Reading a nanobody interface with a CARD domain, mutation by mutation

The starting design is a nanobody set against a CARD domain-containing protein from Astyanax mexicanus, using both its framework and its CDR loops.

Target: LPGSPGREPLNCRDESFVDRNRAELVQRVSSVMPLADVLMSRGMLKNEPYSEIQAERTSQAKMRALFRFLKGRNQKVAFFHALKKNEPFLVEELEGERSTN

Starting nanobody: QVQLVESGGGLVQPRGSLRLSCAASGFVDSIRATSWYRQAPGKEREMVSTIYSKSGKRNYSDSVKGRFTISRDNAKNTVYLHMNSLKPEDTAVYYCNAYLRGEKPWGQGTQVTVSS

Predicted complex (target, then binder):
């Protein structure tokens, strides 16, 4: 076949975004439960992890708890799409920072 | 090149209200978003609310949703946090933080104390 598509397939790029920006997402995502709701509705987050996230008092603690359960590529991609829908400006900013180094 | 000054903190009774101000000076057109954080003694600084400059979108943490409102006065380059239905758990130093390309300047903080 002619040359590969870009160096990062879309799902790999979305997963990489989540992994690279963990610390910034912990500090800047203000409303975490809508993200957890999307994951749960898609069967990617079960009742016990959801309850652990919900029980945390701060957005930072909720994000840390969510990341403990976000293990697979499909979960990270779903998280990225939910994040982009709920925090589009944050996503745009963090993608721009990657672009500028 | 951007300085932020918080004001408006004080002592208030439970269920009371306060308005905090975050006045920006310097290269203010470069600010992309302004956030309020708060920090109680011995605790991590926690996100409270964010307003995005371009879209005007406002986000709130679950602990303040429905009680606090963030707003912006473009003529004064000032972001406000309108705090209603205050609880003792809201006692903290409140900081504003601006997001610019390459910089995230912070203010010095303003103390809010809600008597128990």
């Amino acid at each position: 076949l002619p040359g590969s598509p870009g160096r990062e397939p879309l799902n790999c790029r979305d997963e990489s975004f989540v992994d690279r920006n963990r610390a910034e997402l912990v500090q800047r995502v203000s409303s975490v439960m809508p993200l957890a709701d999307v994951l749960m509705s898609r069967g990617m987050l079960k009742n016990e992890p959801y309850s652990e996230i919900q029980a945390e008092r701060t957005s930072q603690a909720k994000m840390r708890a969510l990341f403990r359960f976000l293990k697979g590529r499909n979960q990270k991609v779903a998280f990225f799409h939910a994040l982009k829908k709920n925090e589009p400006f944050l996503v745009e900013e963090l993608e721009g920072e990657r672009s500028t180094n | 090149q951007v300085q932020l000054v918080e004001s408006g903190g004080g002592l208030v009774q439970p269920r009371g209200s306060l308005r905090l101000s975050c006045a920006a000076s310097g290269f203010v057109d470069s600010i992309r978003a302004t956030s309020w954080y708060r920090q109680a003694p011995g605790k991590e600084r926690e996100m409270v609310s964010t307003i995005y400059s371009k879209s005007g979108k406002r986000n709130y943490s679950d602990s303040v949703k429905g009680r606090f409102t963030i707003s912006r006065d473009n003529a004064k380059n000032t972001v406000y946090l309108h705090m209603n239905s205050l609880k003792p758990e809201d006692t903290a130093v409140y900081y504003c933080n601006a997001y610019l390309r390459g910089e995230k300047p912070w203010g010095q903080g303003t103390q809010v104390t809600v008597s128990s």

Numbering runs sequentially along each chain, and every mutation is in the nanobody. All structures and effects on binding described here come from computation, not experiment.

In the framework, Glu44 forms a salt bridge with target Arg64, the Arg45 and Met47 backbones hydrogen-bond to target Gln60, and Met47 rests against target Arg28 and Ser30. In CDR2, Tyr52 meets target Phe89 and Asn59 hydrogen-bonds to target Glu87. In CDR3, Tyr99 lies against target Arg28 and Lys104 pairs with target Glu24. This design is the first running best.

What does Y99R do to the starting design, where Tyr99 leans on target Arg28? Prediction: The mutation is very damaging, and no reliable pose emerges. Trading a ring for a positive charge beside Arg28 may be unfavorable in this setting.

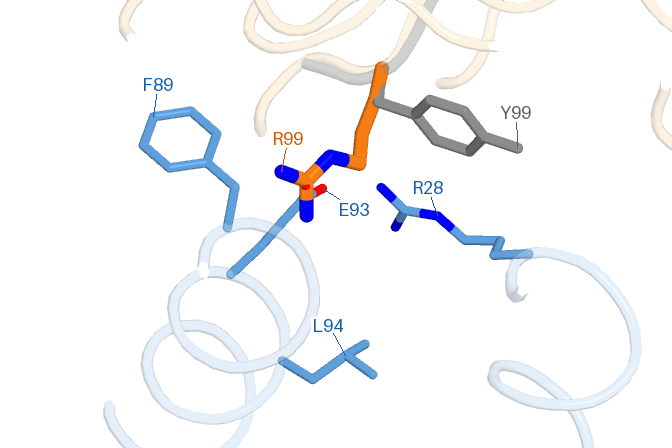
Y99R laid onto the earlier pose near target Arg28 and Glu93, with old side chains gray, new ones orange and target residues blue. In every panel, a dashed line is a polar contact in that particular model; only those that persist from model to model count as bonds in the text.

How does Y52F+N59Q fare, given that Tyr52 touches target Phe89 and Asn59 bonds to target Glu87? Prediction: It scores far below the running best, with no dependable pose. The lost hydroxyl and the longer amide arrive together, so neither can be singled out.

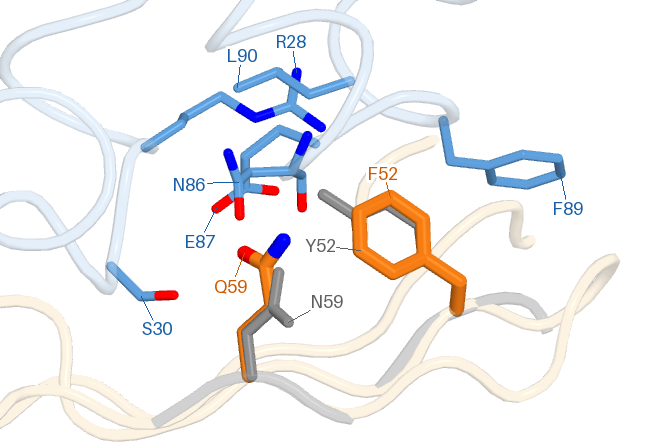
Y52F+N59Q overlaid on the earlier pose near target Glu87 and Phe89.

Arg32 in CDR1 grazes target Glu93, and Lys104 pairs with target Glu24. What follows from R32G+K104R? Prediction: The variant is expected to bind much more weakly, and its placement is uncertain. Glycine might loosen the loop, or arginine might fit the salt bridge poorly.

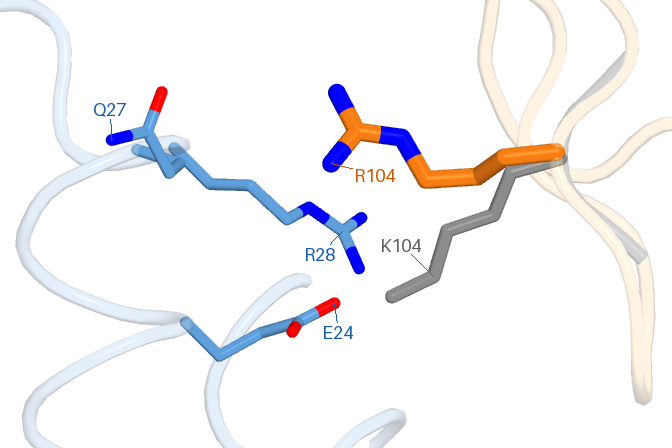
K104R overlaid on the earlier pose near target Glu24, Gln27 and Arg28.

What if N59K puts lysine in place of the asparagine bonded to target Glu87? Prediction: This is highly damaging, and the model cannot settle on a pose. Lysine could in principle pair with glutamate, but it may be too long here or sit too near target Arg28.

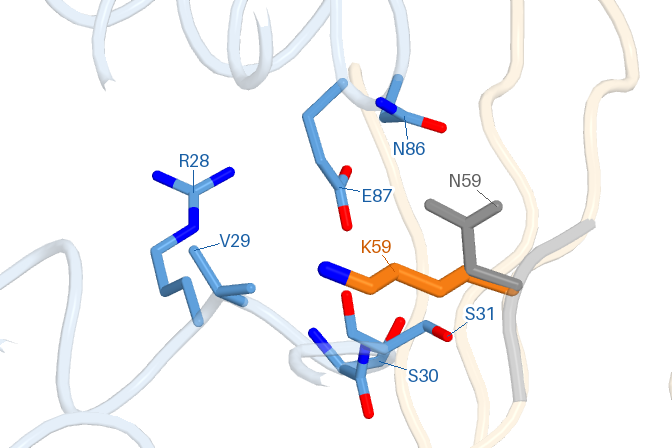
N59K overlaid on the earlier pose near target Arg28, Ser30 and Glu87.

Arg58 in CDR2 has no steady contact with the target. What is the effect of R58T? Prediction: The variant scores below the running best and lacks a trustworthy pose. The contacts do not explain why.

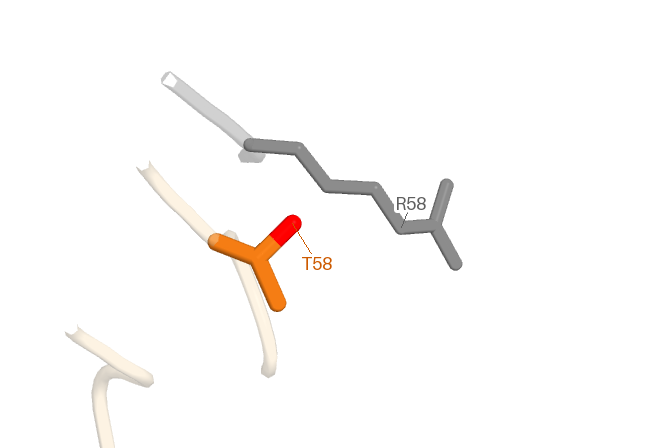
R58T, with no target residue close enough to be drawn.

Ala33 in CDR1 makes no lasting contact, and Lys57 in CDR2 only brushes target Asn86. What does A33S+K57H bring? Prediction: The pair is advantageous and becomes the running best. Ser33 hydrogen-bonds to target Arg28 and Glu93, and its backbone also bonds to Glu93. His57 settles against target Phe89, while framework Glu46 gains a salt bridge with target Arg57. A small hydroxyl suits the charged patch and a ring suits Phe89, so either mutation or both may be responsible.

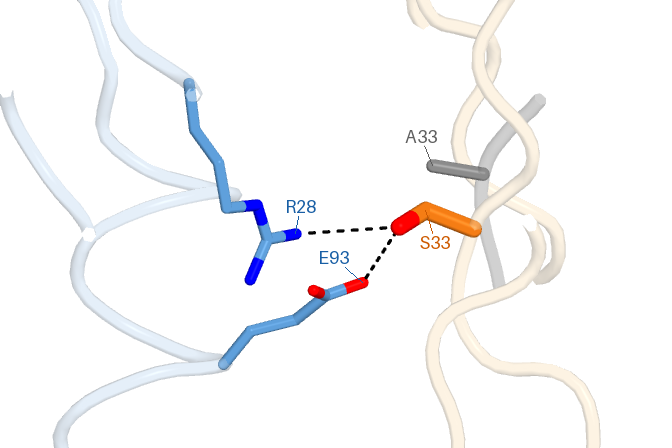
A33S beside target Arg28 and Glu93.

With Ser33 bonded to target Arg28 and Glu93, how does S33R compare? Prediction: It scores far below the running best, with no reliable pose. Arginine probably crowds a spot that serine fits, and it brings positive charge toward Arg28.

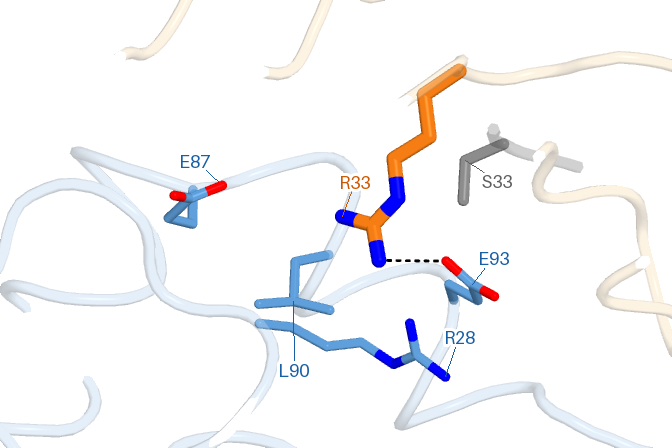
S33R near target Arg28, Glu87, Leu90 and Glu93.

What happens when Y99E replaces the ring lying on target Arg28 with an acid? Prediction: Modelled binding is much weaker, and the pose is unresolved. Any attraction to Arg28 may be outweighed by repulsion from target Glu24, Glu93 and Glu97.

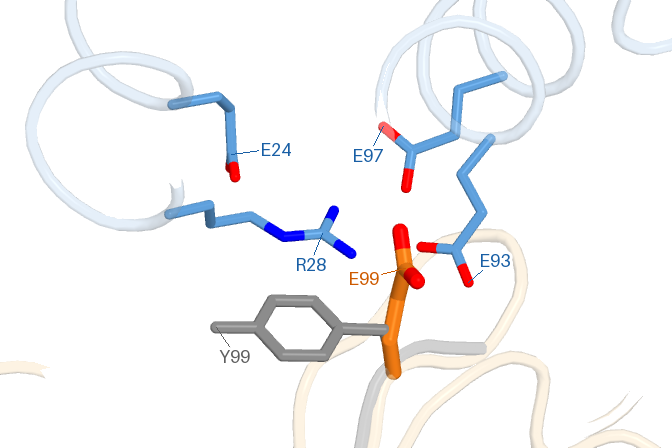
Y99E overlaid on the earlier pose among target Glu24, Arg28, Glu93 and Glu97.

Tyr52 now lies against target Phe89, Leu90 and Glu93, and Tyr99 against target Arg28. How does Y52F+Y99F fare? Prediction: It is tolerated, scoring about level, and the running best stays. Phe52 keeps Phe89 and Leu90, while Phe99 turns to target Glu93, Leu94 and Glu97. The Gly102 backbone gains a bond to target Glu97, but the Ser33 backbone bond, the Glu46 salt bridge and Met47's contact with target Arg28 go. Neither hydroxyl seems essential here.

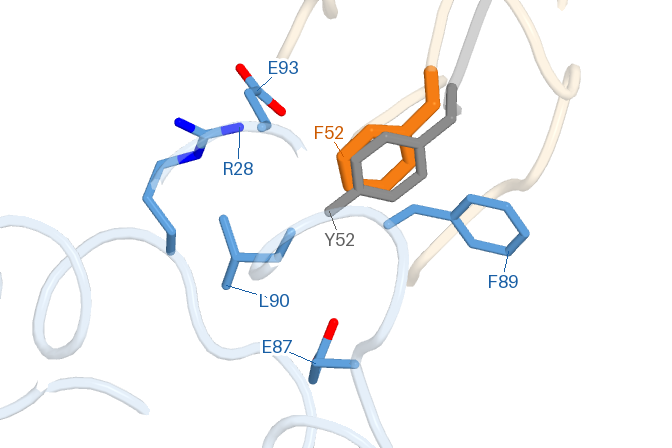
Y52F near target Phe89, Leu90 and Glu93.

What does Y52D do at that same contact with target Phe89, Leu90 and Glu93? Prediction: It is severely damaging, leaving no credible pose. Aspartate likely fails to cover the hydrophobic patch and is repelled by the neighboring target glutamates.

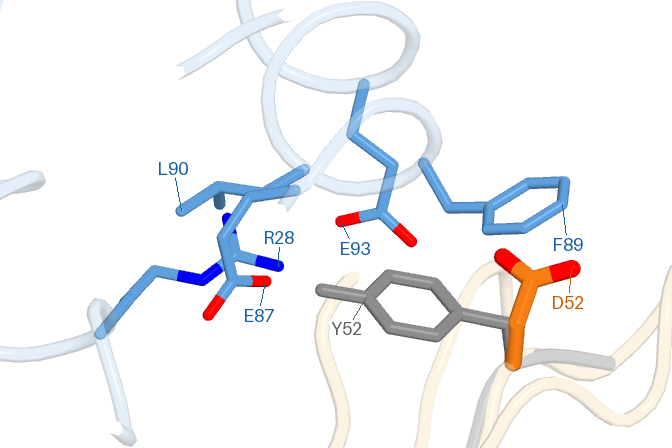
Y52D overlaid on the earlier pose near target Glu87, Phe89, Leu90 and Glu93.

Ser33 and Tyr99 both touch target Arg28, and Ser33 also holds target Glu93. What comes of S33D+Y99D? Prediction: The variant scores below the running best. The nanobody adopts a different pose in which both aspartates form salt bridges with Arg28 and Asp99 bonds to target Gln27. Position 33 no longer holds Glu93, which suggests that satisfying Arg28 alone is not enough.

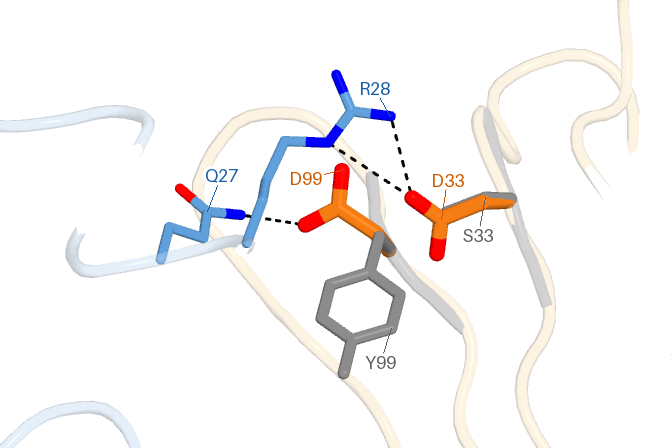
S33D+Y99D near target Gln27 and Arg28, with the old binder laid onto the new pose.

How does S33Q+Y52F compare, altering the serine between target Arg28 and Glu93 and the tyrosine on target Phe89, Leu90 and Glu93? Prediction: It is expected to bind far more weakly. In a changed pose, Gln33 bonds to Arg28 and Phe52 retains Phe89 and Leu90, but both lose Glu93. Since Y52F was tolerated alongside Y99F, the longer glutamine is the likelier cause, though it is not tested alone.

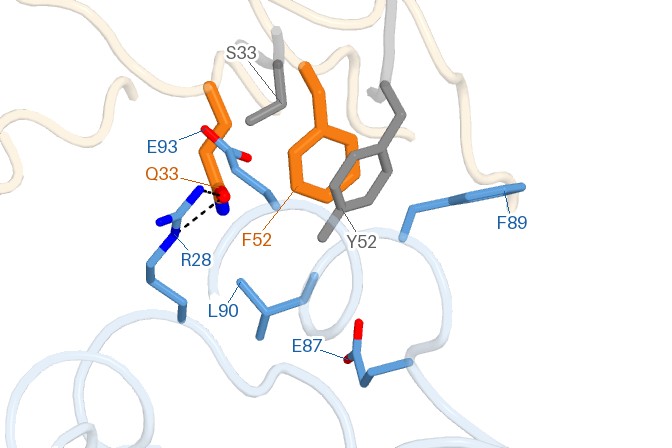
S33Q+Y52F near target Arg28, Phe89, Leu90 and Glu93.

What does N59T make of the site where Asn59 bonds to target Glu87? Prediction: The score is essentially unchanged, and the mutation is not carried forward. Thr59 bonds to target Ser30 instead, and Arg101 in CDR3 loses a bond to the backbone of target Gly96. A compact polar side chain seems to matter more than which partner it finds.

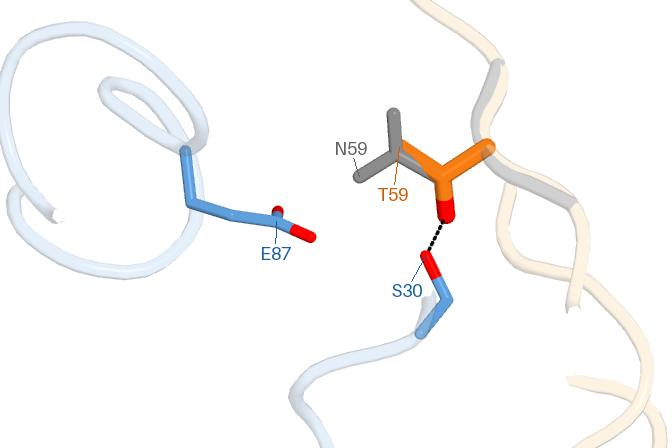
N59T near target Ser30 and Glu87.

In the running best, Arg32 rests on target Glu93 and Tyr99 on target Arg28. What is the effect of R32K+Y99F? Prediction: The pair is tolerated without gain, so the running best holds. Lys32 keeps the Glu93 contact, Phe99 moves to target Glu93 and Leu94, and framework Lys65 loses its bond to target Ser31. Keeping the charge at one site and the ring at the other probably limits the disturbance.

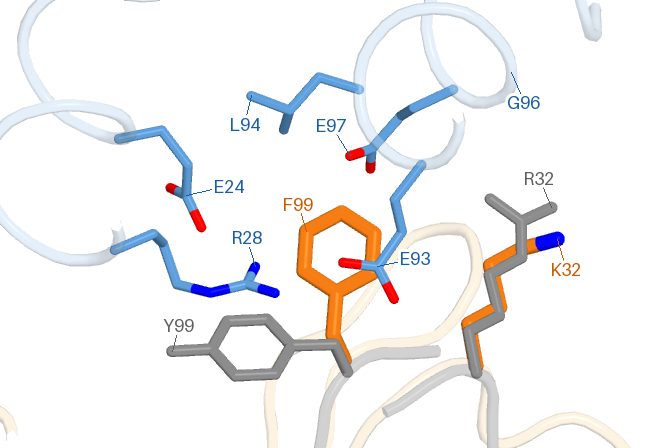
R32K+Y99F near target Arg28, Glu93, Leu94 and Glu97.

Tyr99 still lies against target Arg28. What does Y99R do in the design carrying A33S+K57H? Prediction: This variant is predicted to bind more tightly and becomes the running best. Arg99 forms salt bridges with target Glu24, Glu93 and Glu97, which apparently outweigh its closeness to Arg28. Tyr52 gains a bond to target Arg28, Asn59 gains one to target Ser30, and Glu44 now touches target Gln60. Lost are the contacts from Arg32 to target Glu93, Ser33 to target Arg28 and Tyr37 to the target Gln27 backbone. The same mutation was very damaging in the starting design, so Ser33, His57 or both may steady a pose in which arginine can reach the acids.

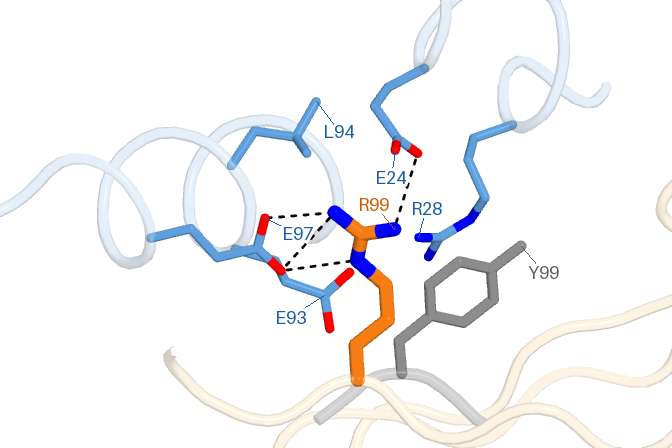
Y99R among target Glu24, Arg28, Glu93 and Glu97.

Tyr52 bonds to target Arg28 and covers target Phe89, Leu90 and Glu93, while Arg99 bridges the target's glutamates. How does Y52L+R99H fare? Prediction: It scores far below the running best and has no dependable pose. Leucine lacks the ring and hydroxyl, and histidine is shorter and mostly uncharged, so either could account for the drop.

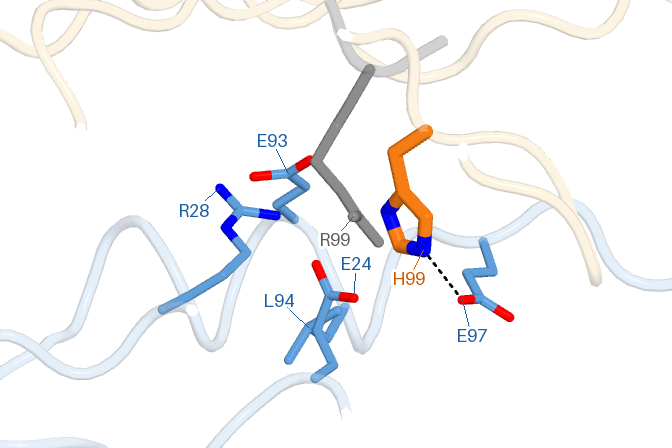
R99H near target Glu24, Arg28, Glu93 and Glu97.

Ser33 bonds to target Glu93, and Thr50 in CDR2 just reaches target Arg28. What follows from S33A+T50V? Prediction: The pair is strongly damaging, and the pose becomes uncertain. Each mutation removes a hydroxyl beside charged target residues. The loss would fit a supporting role for Ser33, but T50V may contribute too.

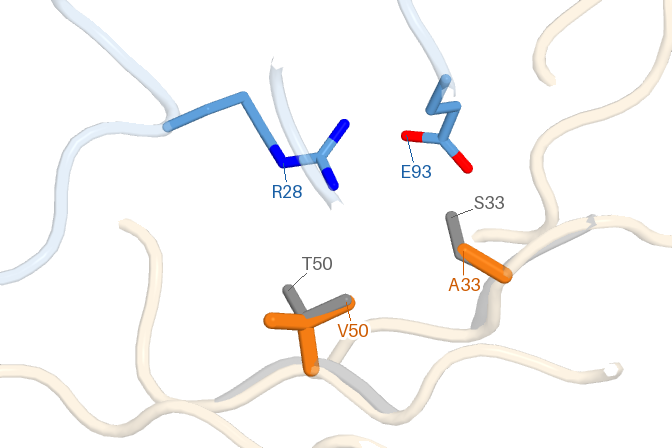
S33A+T50V overlaid on the earlier pose near target Arg28 and Glu93.

What about R32L+N59Y, where Arg32 skims target Glu93 and Gly96 and Asn59 bonds to target Ser30 and Glu87? Prediction: Computed binding is far weaker, with no reliable pose. Tyrosine may be too bulky for a site that accepts asparagine and threonine, although removing the charge at position 32 could also matter.

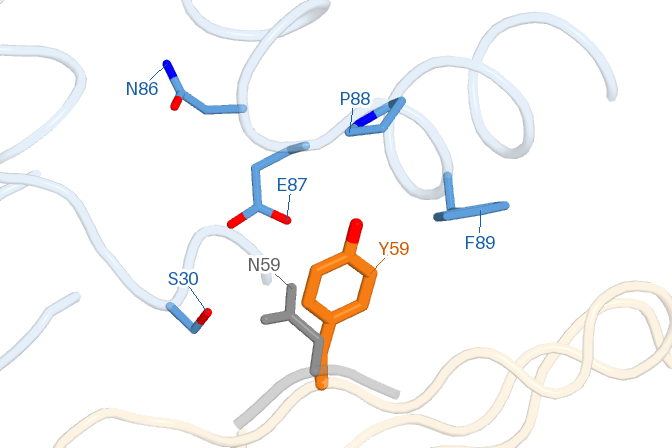
N59Y near target Ser30, Glu87 and Phe89.

The best design overall carries A33S+K57H+Y99R. It scores far above the starting design, and its interface is modelled with confidence.

Final nanobody: QVQLVESGGGLVQPRGSLRLSCAASGFVDSIRSTSWYRQAPGKEREMVSTIYSKSGHRNYSDSVKGRFTISRDNAKNTVYLHMNSLKPEDTAVYYCNARLRGEKPWGQGTQVTVSS

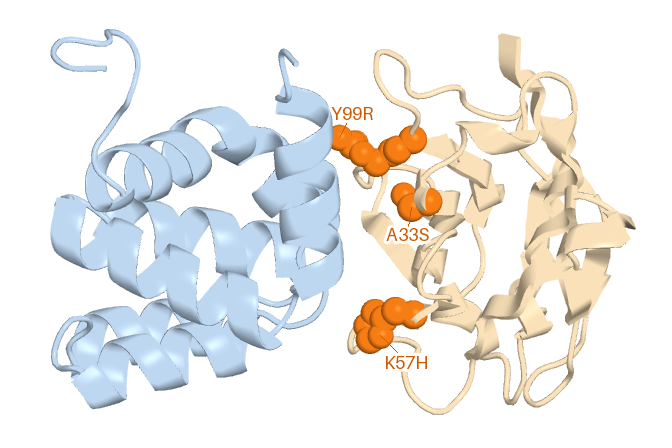
The whole final complex, with the target pale blue, the nanobody pale orange and side chains that differ from the start as orange spheres.

Against this target, the predictions favor a small hydroxyl at nanobody position 33 to bond with target Glu93, and rings at 52 and 57 against target Phe89, with 52 also covering target Leu90. Position 59 does best with a compact polar residue facing target Ser30 and Glu87. At 99, arginine reaching target Glu24, Glu93 and Glu97 is favored when Ser33 and His57 are present, and tyrosine or phenylalanine is a lesser alternative. Lys104 pairing with target Glu24 and the framework contacts from Glu44 and Arg45 to target Arg64 and Gln60 persist in the final design.

The predictions argue against long side chains at 33 and 59, acids at 52 and 99, and threonine in place of Arg58 despite its lack of contacts. Because target Arg28 sits among glutamates, a charge placed nearby has to suit the whole patch, and its value can depend on the rest of the nanobody.